A binder for this site on a GNAT-family acetyltransferase from Burkholderia must satisfy a chemically mixed surface, where nonpolar side chains lie among arginines, acidic groups and loops with exposed backbone. Covering the greasy parts pays only if the polar groups buried alongside them find partners.

Target sequence: MLVHQQSYSIVTVPVASVLPLRARILLDGDENASRFPCDDHDATLHLAARTSDGIVAVATICRQPFREFPPDGAWRLRGVAVEPLMQGHGVGTRLMHACIEHAQRQDARVVWCTARDSARGFYTALGFATSGTPLAIAARPDMVFHEMHLLLPGRA

The starting binder is a three-helix minibinder of 66 residues: SDDDDEFRRAFDELMDLAEEALRKAERRGDREEADYIRQLMRELRAAGNVPEVERVLLKFIRNLFT

The predicted pose of the binder on its target:
Amino acid sequence: MLVHQQSYSIVTVPVASVLPLRARILLDGDENASRFPCDDHDATLHLAARTSDGIVAVATICRQPFREFPPDGAWRLRGVAVEPLMQGHGVGTRLMHACIEHAQRQDARVVWCTARDSARGFYTALGFATSGTPLAIAARPDMVFHEMHLLLPGRA
Amino acid sequence: SDDDDEFRRAFDELMDLAEEALRKAERRGDREEADYIRQLMRELRAAGNVPEVERVLLKFIRNLFT
């Protein structure tokens, strides 16, 4: 467990590299359904935490409109998946900071996500705030989601 | 019957959710999201039973909430 923290780096990867973990953690293993429309956009960035044993966390940040923000200034964080055996928030936190830094370099005004209820605390600790009431679907009352956002200062 | 009632409720709920999501995407100018939601609505219209509606529901959840 501690070896993973000591021997990983945050790297930019092609979309193909994020799909297996995205599918396993988020999509019940369905790699065929794990691509997002934004995955191949020029501005999209895919990041991974890579160890000698392989990739242990992935995230994607892409331009996608959010509420009344100008479309060019809104960036969505999605496909965030971390191996269950990775402990704490260190790997995930580093990965999120790298995604946010990318958006900042692109002059983003807001980074947003839709977080499962179990992940709300993680995003709150990163400074995200909820963007309204929780999202629930009567057909799946066991699933509650929170639209969340992080406002970014303009670049100097 | 109970099966017919269950299908109708699931279909109507998902269609309502999809229509609301489509309106929001259009207001924000998110053409890709709007196109994808329209595709899911076409799949939903082709669904003939609860399991097929649930498959579309899972795609809808995946797109909007992951």
């Amino acid at each position: 467990m501690l070896v993973h923290q000591q021997s990983y780096s945050i790297v930019t990867v092609p979309v193909a590299s994020v799909l297996p973990l995205r599918a396993r953690i988020l999509l019940d293993g369905d790699e065929n359904a794990s691509r997002f429309p934004c995955d191949d956009h020029d501005a999209t960035l895919h990041l991974a935490a890579r160890t000698s044993d392989g990739i242990v966390a992935v995230a994607t940040i892409c331009r996608q409109p959010f509420r009344e923000f100008p479309p060019d200034g809104a960036w969505r964080l999605r496909g965030v998946a971390v191996e269950p055996l990775m402990q704490g928030h260190g790997v995930g936190t580093r990965l999120m900071h790298a995604c946010i830094e990318h958006a900042q370099r692109q002059d983003a005004r807001v980074v947003w996500c839709t977080a499962r209820d179990s992940a709300r605390g993680f995003y709150t600790a990163l400074g995200f705030a909820t963007s309204g009431t929780p999202l629930a679907i009567a057909a799946r009352p066991d699933m509650v989601f929170h639209e969340m956002h992080l406002l970014l200062p303009g670049r100097a | 019957s109970d099966d017919d009632d269950e299908f109708r409720r699931a279909f109507d709920e998902l269609m309502d959710l999809a229509e609301e999501a489509l309106r929001k995407a259009e207001r924000r100018g998110d053409r890709e999201e709007a196109d994808y939601i329209r595709q899911l609505m076409r799949e939903l219209r082709a669904a003939g039973n609860v399991p097929e509606v649930e498959r579309v529901l899972l795609k809808f959840i995946r797109n909007l909430f992951t």

All structures and binding outcomes here come from computation, and none has been measured. Each mutant is made from and compared with the reference, the best design so far. All changes are in the binder.

The first mutant is L17M+N63S. Leu17, in helix 1, rests against target Ile137, while the backbone of Asn63, in helix 3, hydrogen-bonds to target Arg76 and Arg78. Computed binding is essentially unchanged, and the starting design remains the reference. Met17 keeps the Ile137 contact, and Ser63 keeps only the Arg78 bond. Binder Arg62 gains a hydrogen bond and Leu64 loses one, so the effects may cancel.

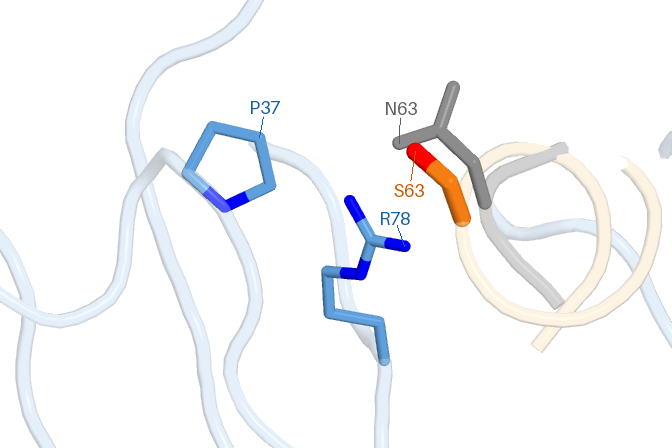
N63S near target Pro37 and Arg78, with the old side chain gray, the new one orange and target residues blue. Each close-up shows one of several predicted models, with close polar atoms joined by dashes; only those that persist from model to model count as bonds in the text.

E32K reverses the charge of a helix 2 glutamate that hydrogen-bonds to target His41. The mutant is predicted to bind worse and is dropped. Its pose is too uncertain to interpret, but lysine cannot accept a hydrogen bond as a carboxylate can, which may account for the loss.

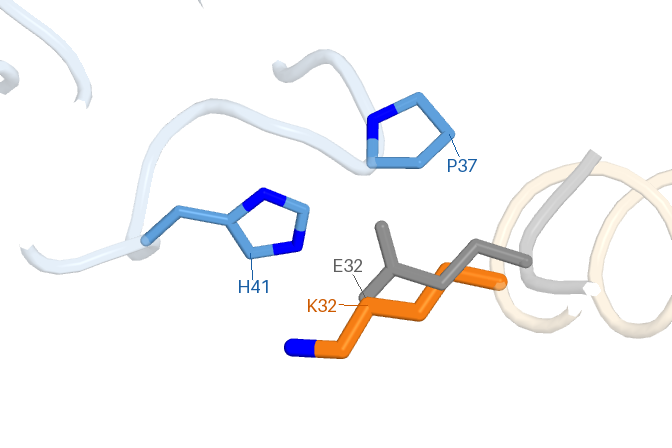
E32K beside target Pro37 and His41.

In helix 1, E13M replaces a glutamate that touches target Ala138 and hydrogen-bonds to the backbone of Ala138 and Ala139. It ranks worse. Met13 lies against target Ile137, which binder Ile61 no longer contacts. A nonpolar contact apparently does not repay the lost bonds to the loop.

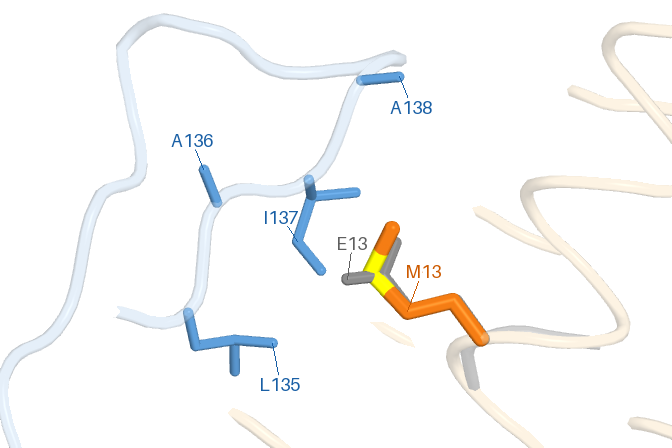
E13M by target residues Leu135 to Ala138, with the old binder overlaid on the new pose.

L58Y enlarges a helix 3 residue that only grazes target Arg140. The ranking hardly moves, and leucine stays. Tyr58 merely brushes target Leu27, Asp30 and Ala33, suggesting that neither side chain contributes much.

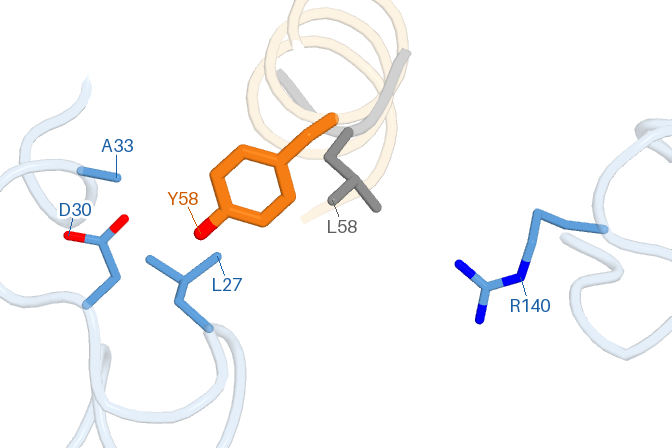
L58Y with target Leu27, Asp30, Ala33 and Arg140.

N63Q adds a methylene to the residue whose backbone bonds to target Arg76 and Arg78. Computed binding goes up, and this mutant becomes the reference. Gln63 keeps the Arg78 bond and reaches target Pro37, while binder Glu33 gains a hydrogen bond to target Gln64. Extra reach probably helps, since the shorter Asn and Ser make no such Pro37 contact.

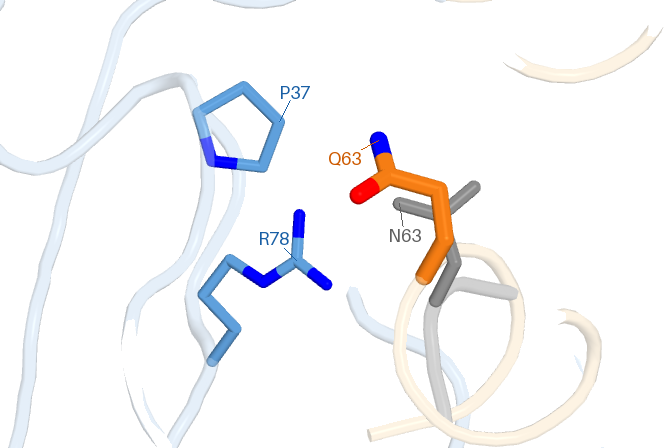
N63Q alongside target Pro37 and Arg78.

E32K is next made in this new background, where Glu32 contacts target Pro37 as well as bonding to His41. It ranks far worse. Lys32 scarcely reaches either residue, and a new salt bridge between binder Glu54 and target Arg140 does not compensate. The lost His41 bond is again a likely cause.

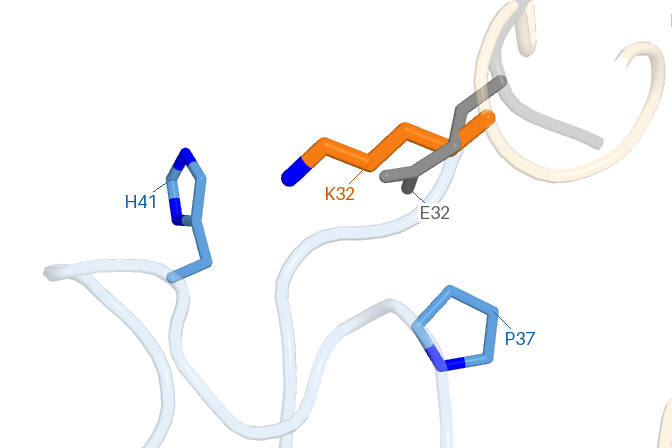
E32K in the Gln63 background, near target Pro37 and His41.

R28M+E33D alters two polar contacts. Arg28, in helix 1, lies against target Pro65 and bonds to its backbone, and Glu33, in helix 2, bonds to target Gln64. The pair is predicted to bind much worse. Met28 touches Pro65 and Arg67 but makes no hydrogen bond, and Asp33 seems too short to hold Gln64. Either change, or both, could be responsible.

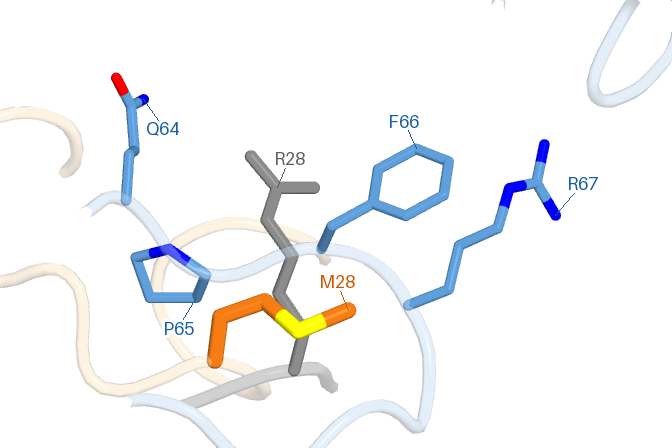
R28M against target Gln64, Pro65, Phe66 and Arg67.

L64D puts a charge in helix 3, at a leucine whose backbone bonds to target Arg76. Computed binding goes down sharply. No reliable pose emerges, so the contacts offer no explanation. Possibly the carboxylate is costly to bury, or it destabilizes the helix end.

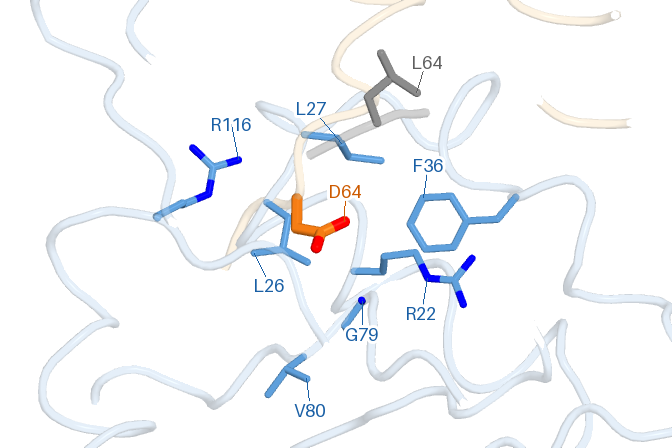
L64D overlaid on the earlier design's pose, near target Arg22, Leu26, Leu27, Phe36 and Arg116.

At the binder's C-terminus, T66R replaces a threonine that touches target Leu26 and bonds through its backbone to Arg78. This mutant ranks worse. Arg66 forms hydrogen bonds with the target backbone at Leu26 and Gly79, but sits close to target Arg116. Repulsion between the positive charges plausibly outweighs those bonds.

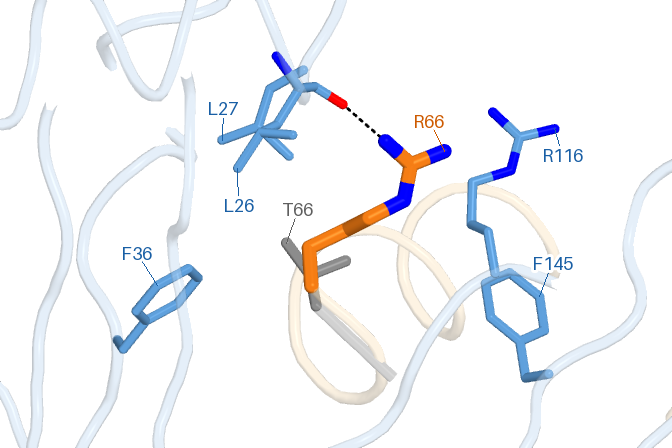
T66R among target Leu26, Leu27, Phe36, Arg116 and Phe145.

E13V+E32V removes the carboxylates that bond to the target's Ala138–Ala139 backbone and His41, respectively. The result is predicted to bind far worse. Val13 only skims target Ile137 and Ala139, and Val32 has no lasting target contact. Their shares cannot be separated, although the loss agrees with the earlier single changes at both positions.

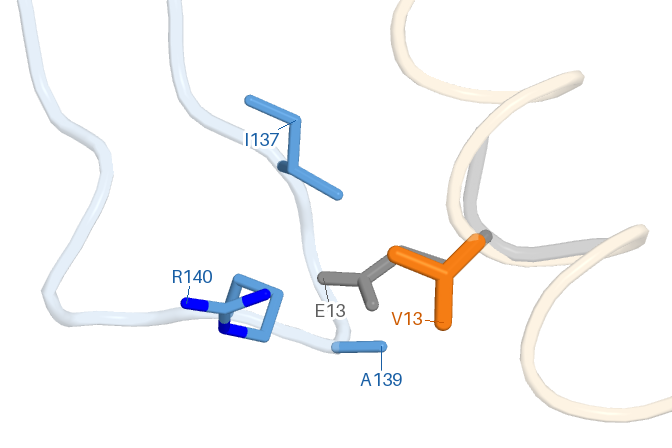
E13V near target Ile137, Ala139 and Arg140, with the old binder overlaid on the new pose.

V56L+F65L changes two helix 3 residues. Val56 makes no persistent target contact, whereas Phe65 sits against target Thr114, Leu135 and Phe145. The mutant ranks better and takes over as the reference. Leu65 keeps those partners, Leu56 stays off the interface, and binder Leu17 now reaches target Leu135. A smaller residue at 65 may fit more closely, or Leu56 may stabilize the helix; neither change is tested alone.

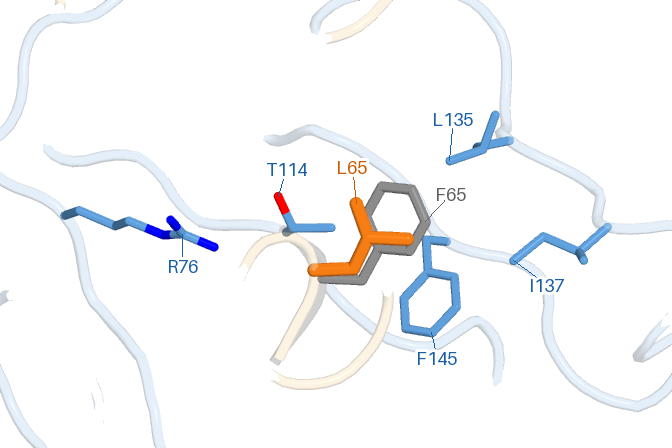
F65L with target Arg76, Thr114, Leu135, Ile137 and Phe145.

D30A trims the binder's Asp30, in the loop between helices 1 and 2, where it bonds to target Gln64 and touches Pro65. Computed binding goes down steeply. Ala30 retains the Pro65 contact but cannot bond to Gln64, which points to that polar interaction as important. The aspartate may also help shape the loop.

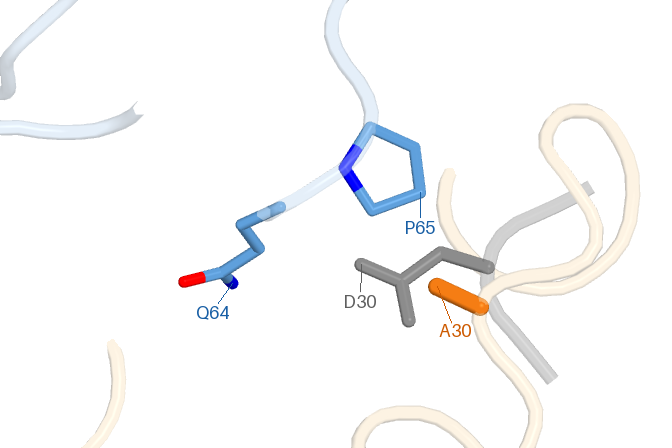
Binder change D30A next to target Gln64 and Pro65.

R27L+L57M combines a change at helix 1 Arg27, which does not engage the target, with one at helix 3 Leu57, which contacts target Ile137. The pair ranks level with the reference and is not kept. The binder's Leu27 also stays clear, and Met57 preserves the Ile137 contact, consistent with an even exchange of nonpolar side chains.

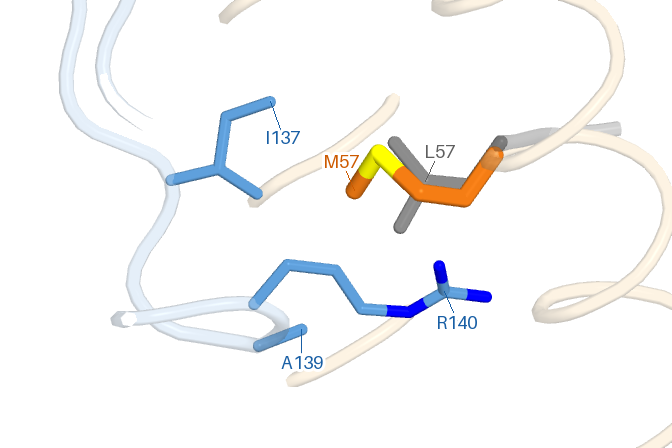
L57M near target Ile137, Ala139 and Arg140.

R28Y substitutes an aromatic ring for the arginine that lies along target Pro65, Phe66 and Arg67 and bonds to the Pro65 backbone. It is predicted to bind better and becomes the reference. Tyr28 covers the same stretch but hydrogen-bonds to target Glu147 instead, and binder Lys24 gains a salt bridge to that glutamate. The ring probably suits the loop surface while its hydroxyl supplies a polar anchor that methionine could not.

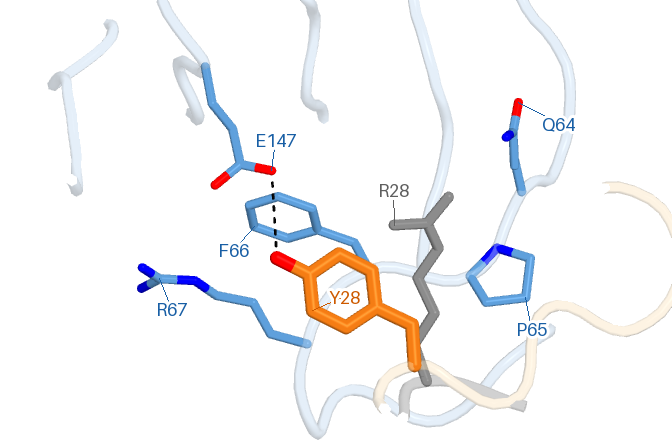
R28Y with target Gln64, Pro65, Phe66, Arg67 and Glu147.

R62F+L64V returns to helix 3. Arg62 touches target Leu27, bonds to its backbone and forms a salt bridge with target Asp30, while the Leu64 backbone bonds to target Arg76. Computed binding stays about the same, so the reference stands. Phe62 settles among target Arg22, Leu26, Leu27, Ser34 and Phe36, and Val64 keeps the Arg76 bond. The broader packing may be offset by the loss of Arg62's polar interactions and of contacts from binder Glu33 and Thr66.

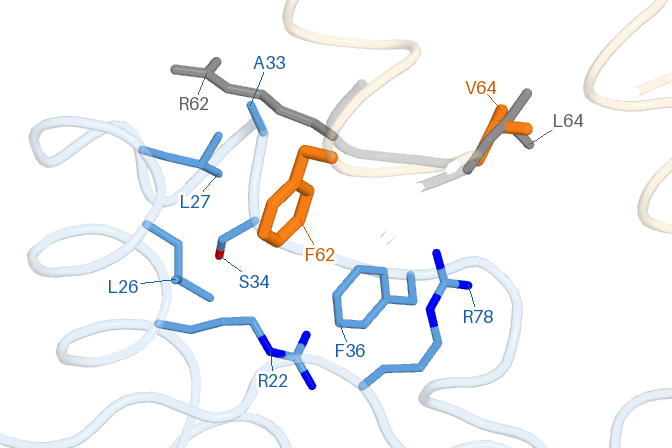
R62F+L64V near target Arg22, Leu26, Leu27, Phe36 and Arg78.

E32P places proline at the helix 2 position that bonds to target His41. The mutant ranks worse and is set aside. Pro32 makes no stable target contact, and binder Thr66 loses its backbone bond to target Arg78. As with lysine and valine, the missing His41 bond is a plausible cause.

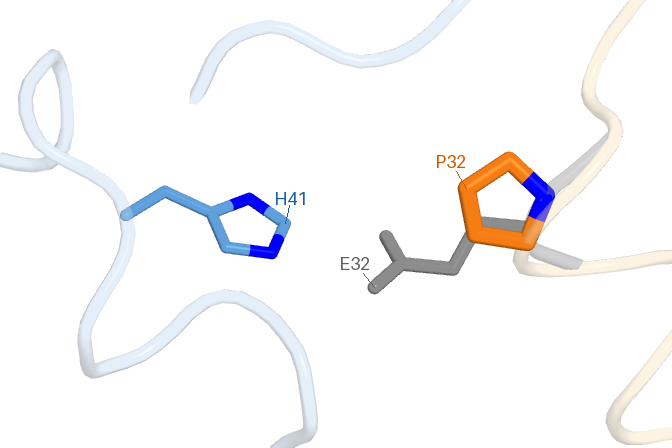
E32P opposite target His41.

The best design overall carries R28Y+V56L+N63Q+F65L. It is predicted to bind far better than the starting design, with a confidently modelled interface.

Final sequence: SDDDDEFRRAFDELMDLAEEALRKAERYGDREEADYIRQLMRELRAAGNVPEVERLLLKFIRQLLT

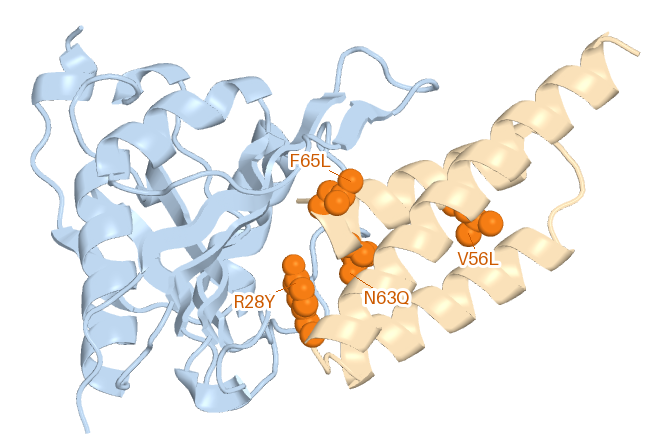
The final complex, with the target pale blue, the binder pale orange and side chains that differ from the start as orange spheres.

For this target, the predictions favor a nonpolar patch held in place by specific polar contacts. Binder positions 17, 57, 61 and 65 cover target Leu135, Ile137, Met143 and Phe145, and aliphatic side chains suit them. Methionine appears tolerated at 17 and 57, and leucine at 65 is favored together with Leu56. Acidic residues are preferred at binder position 13 for the Ala138–Ala139 backbone, at 30 for Gln64 and at 32 for His41. Glu33 also bonds to Gln64, though it is never varied alone.

Tyrosine is favored at binder position 28, spanning the target's Pro65–Arg67 loop and reaching Glu147, and glutamine at 63, where the binder's C-terminal backbone meets target Arg76 and Arg78. The predictions argue against removing or reversing the charges at 13, 30 and 32, introducing aspartate at 64, or placing arginine at 66 beside target Arg116.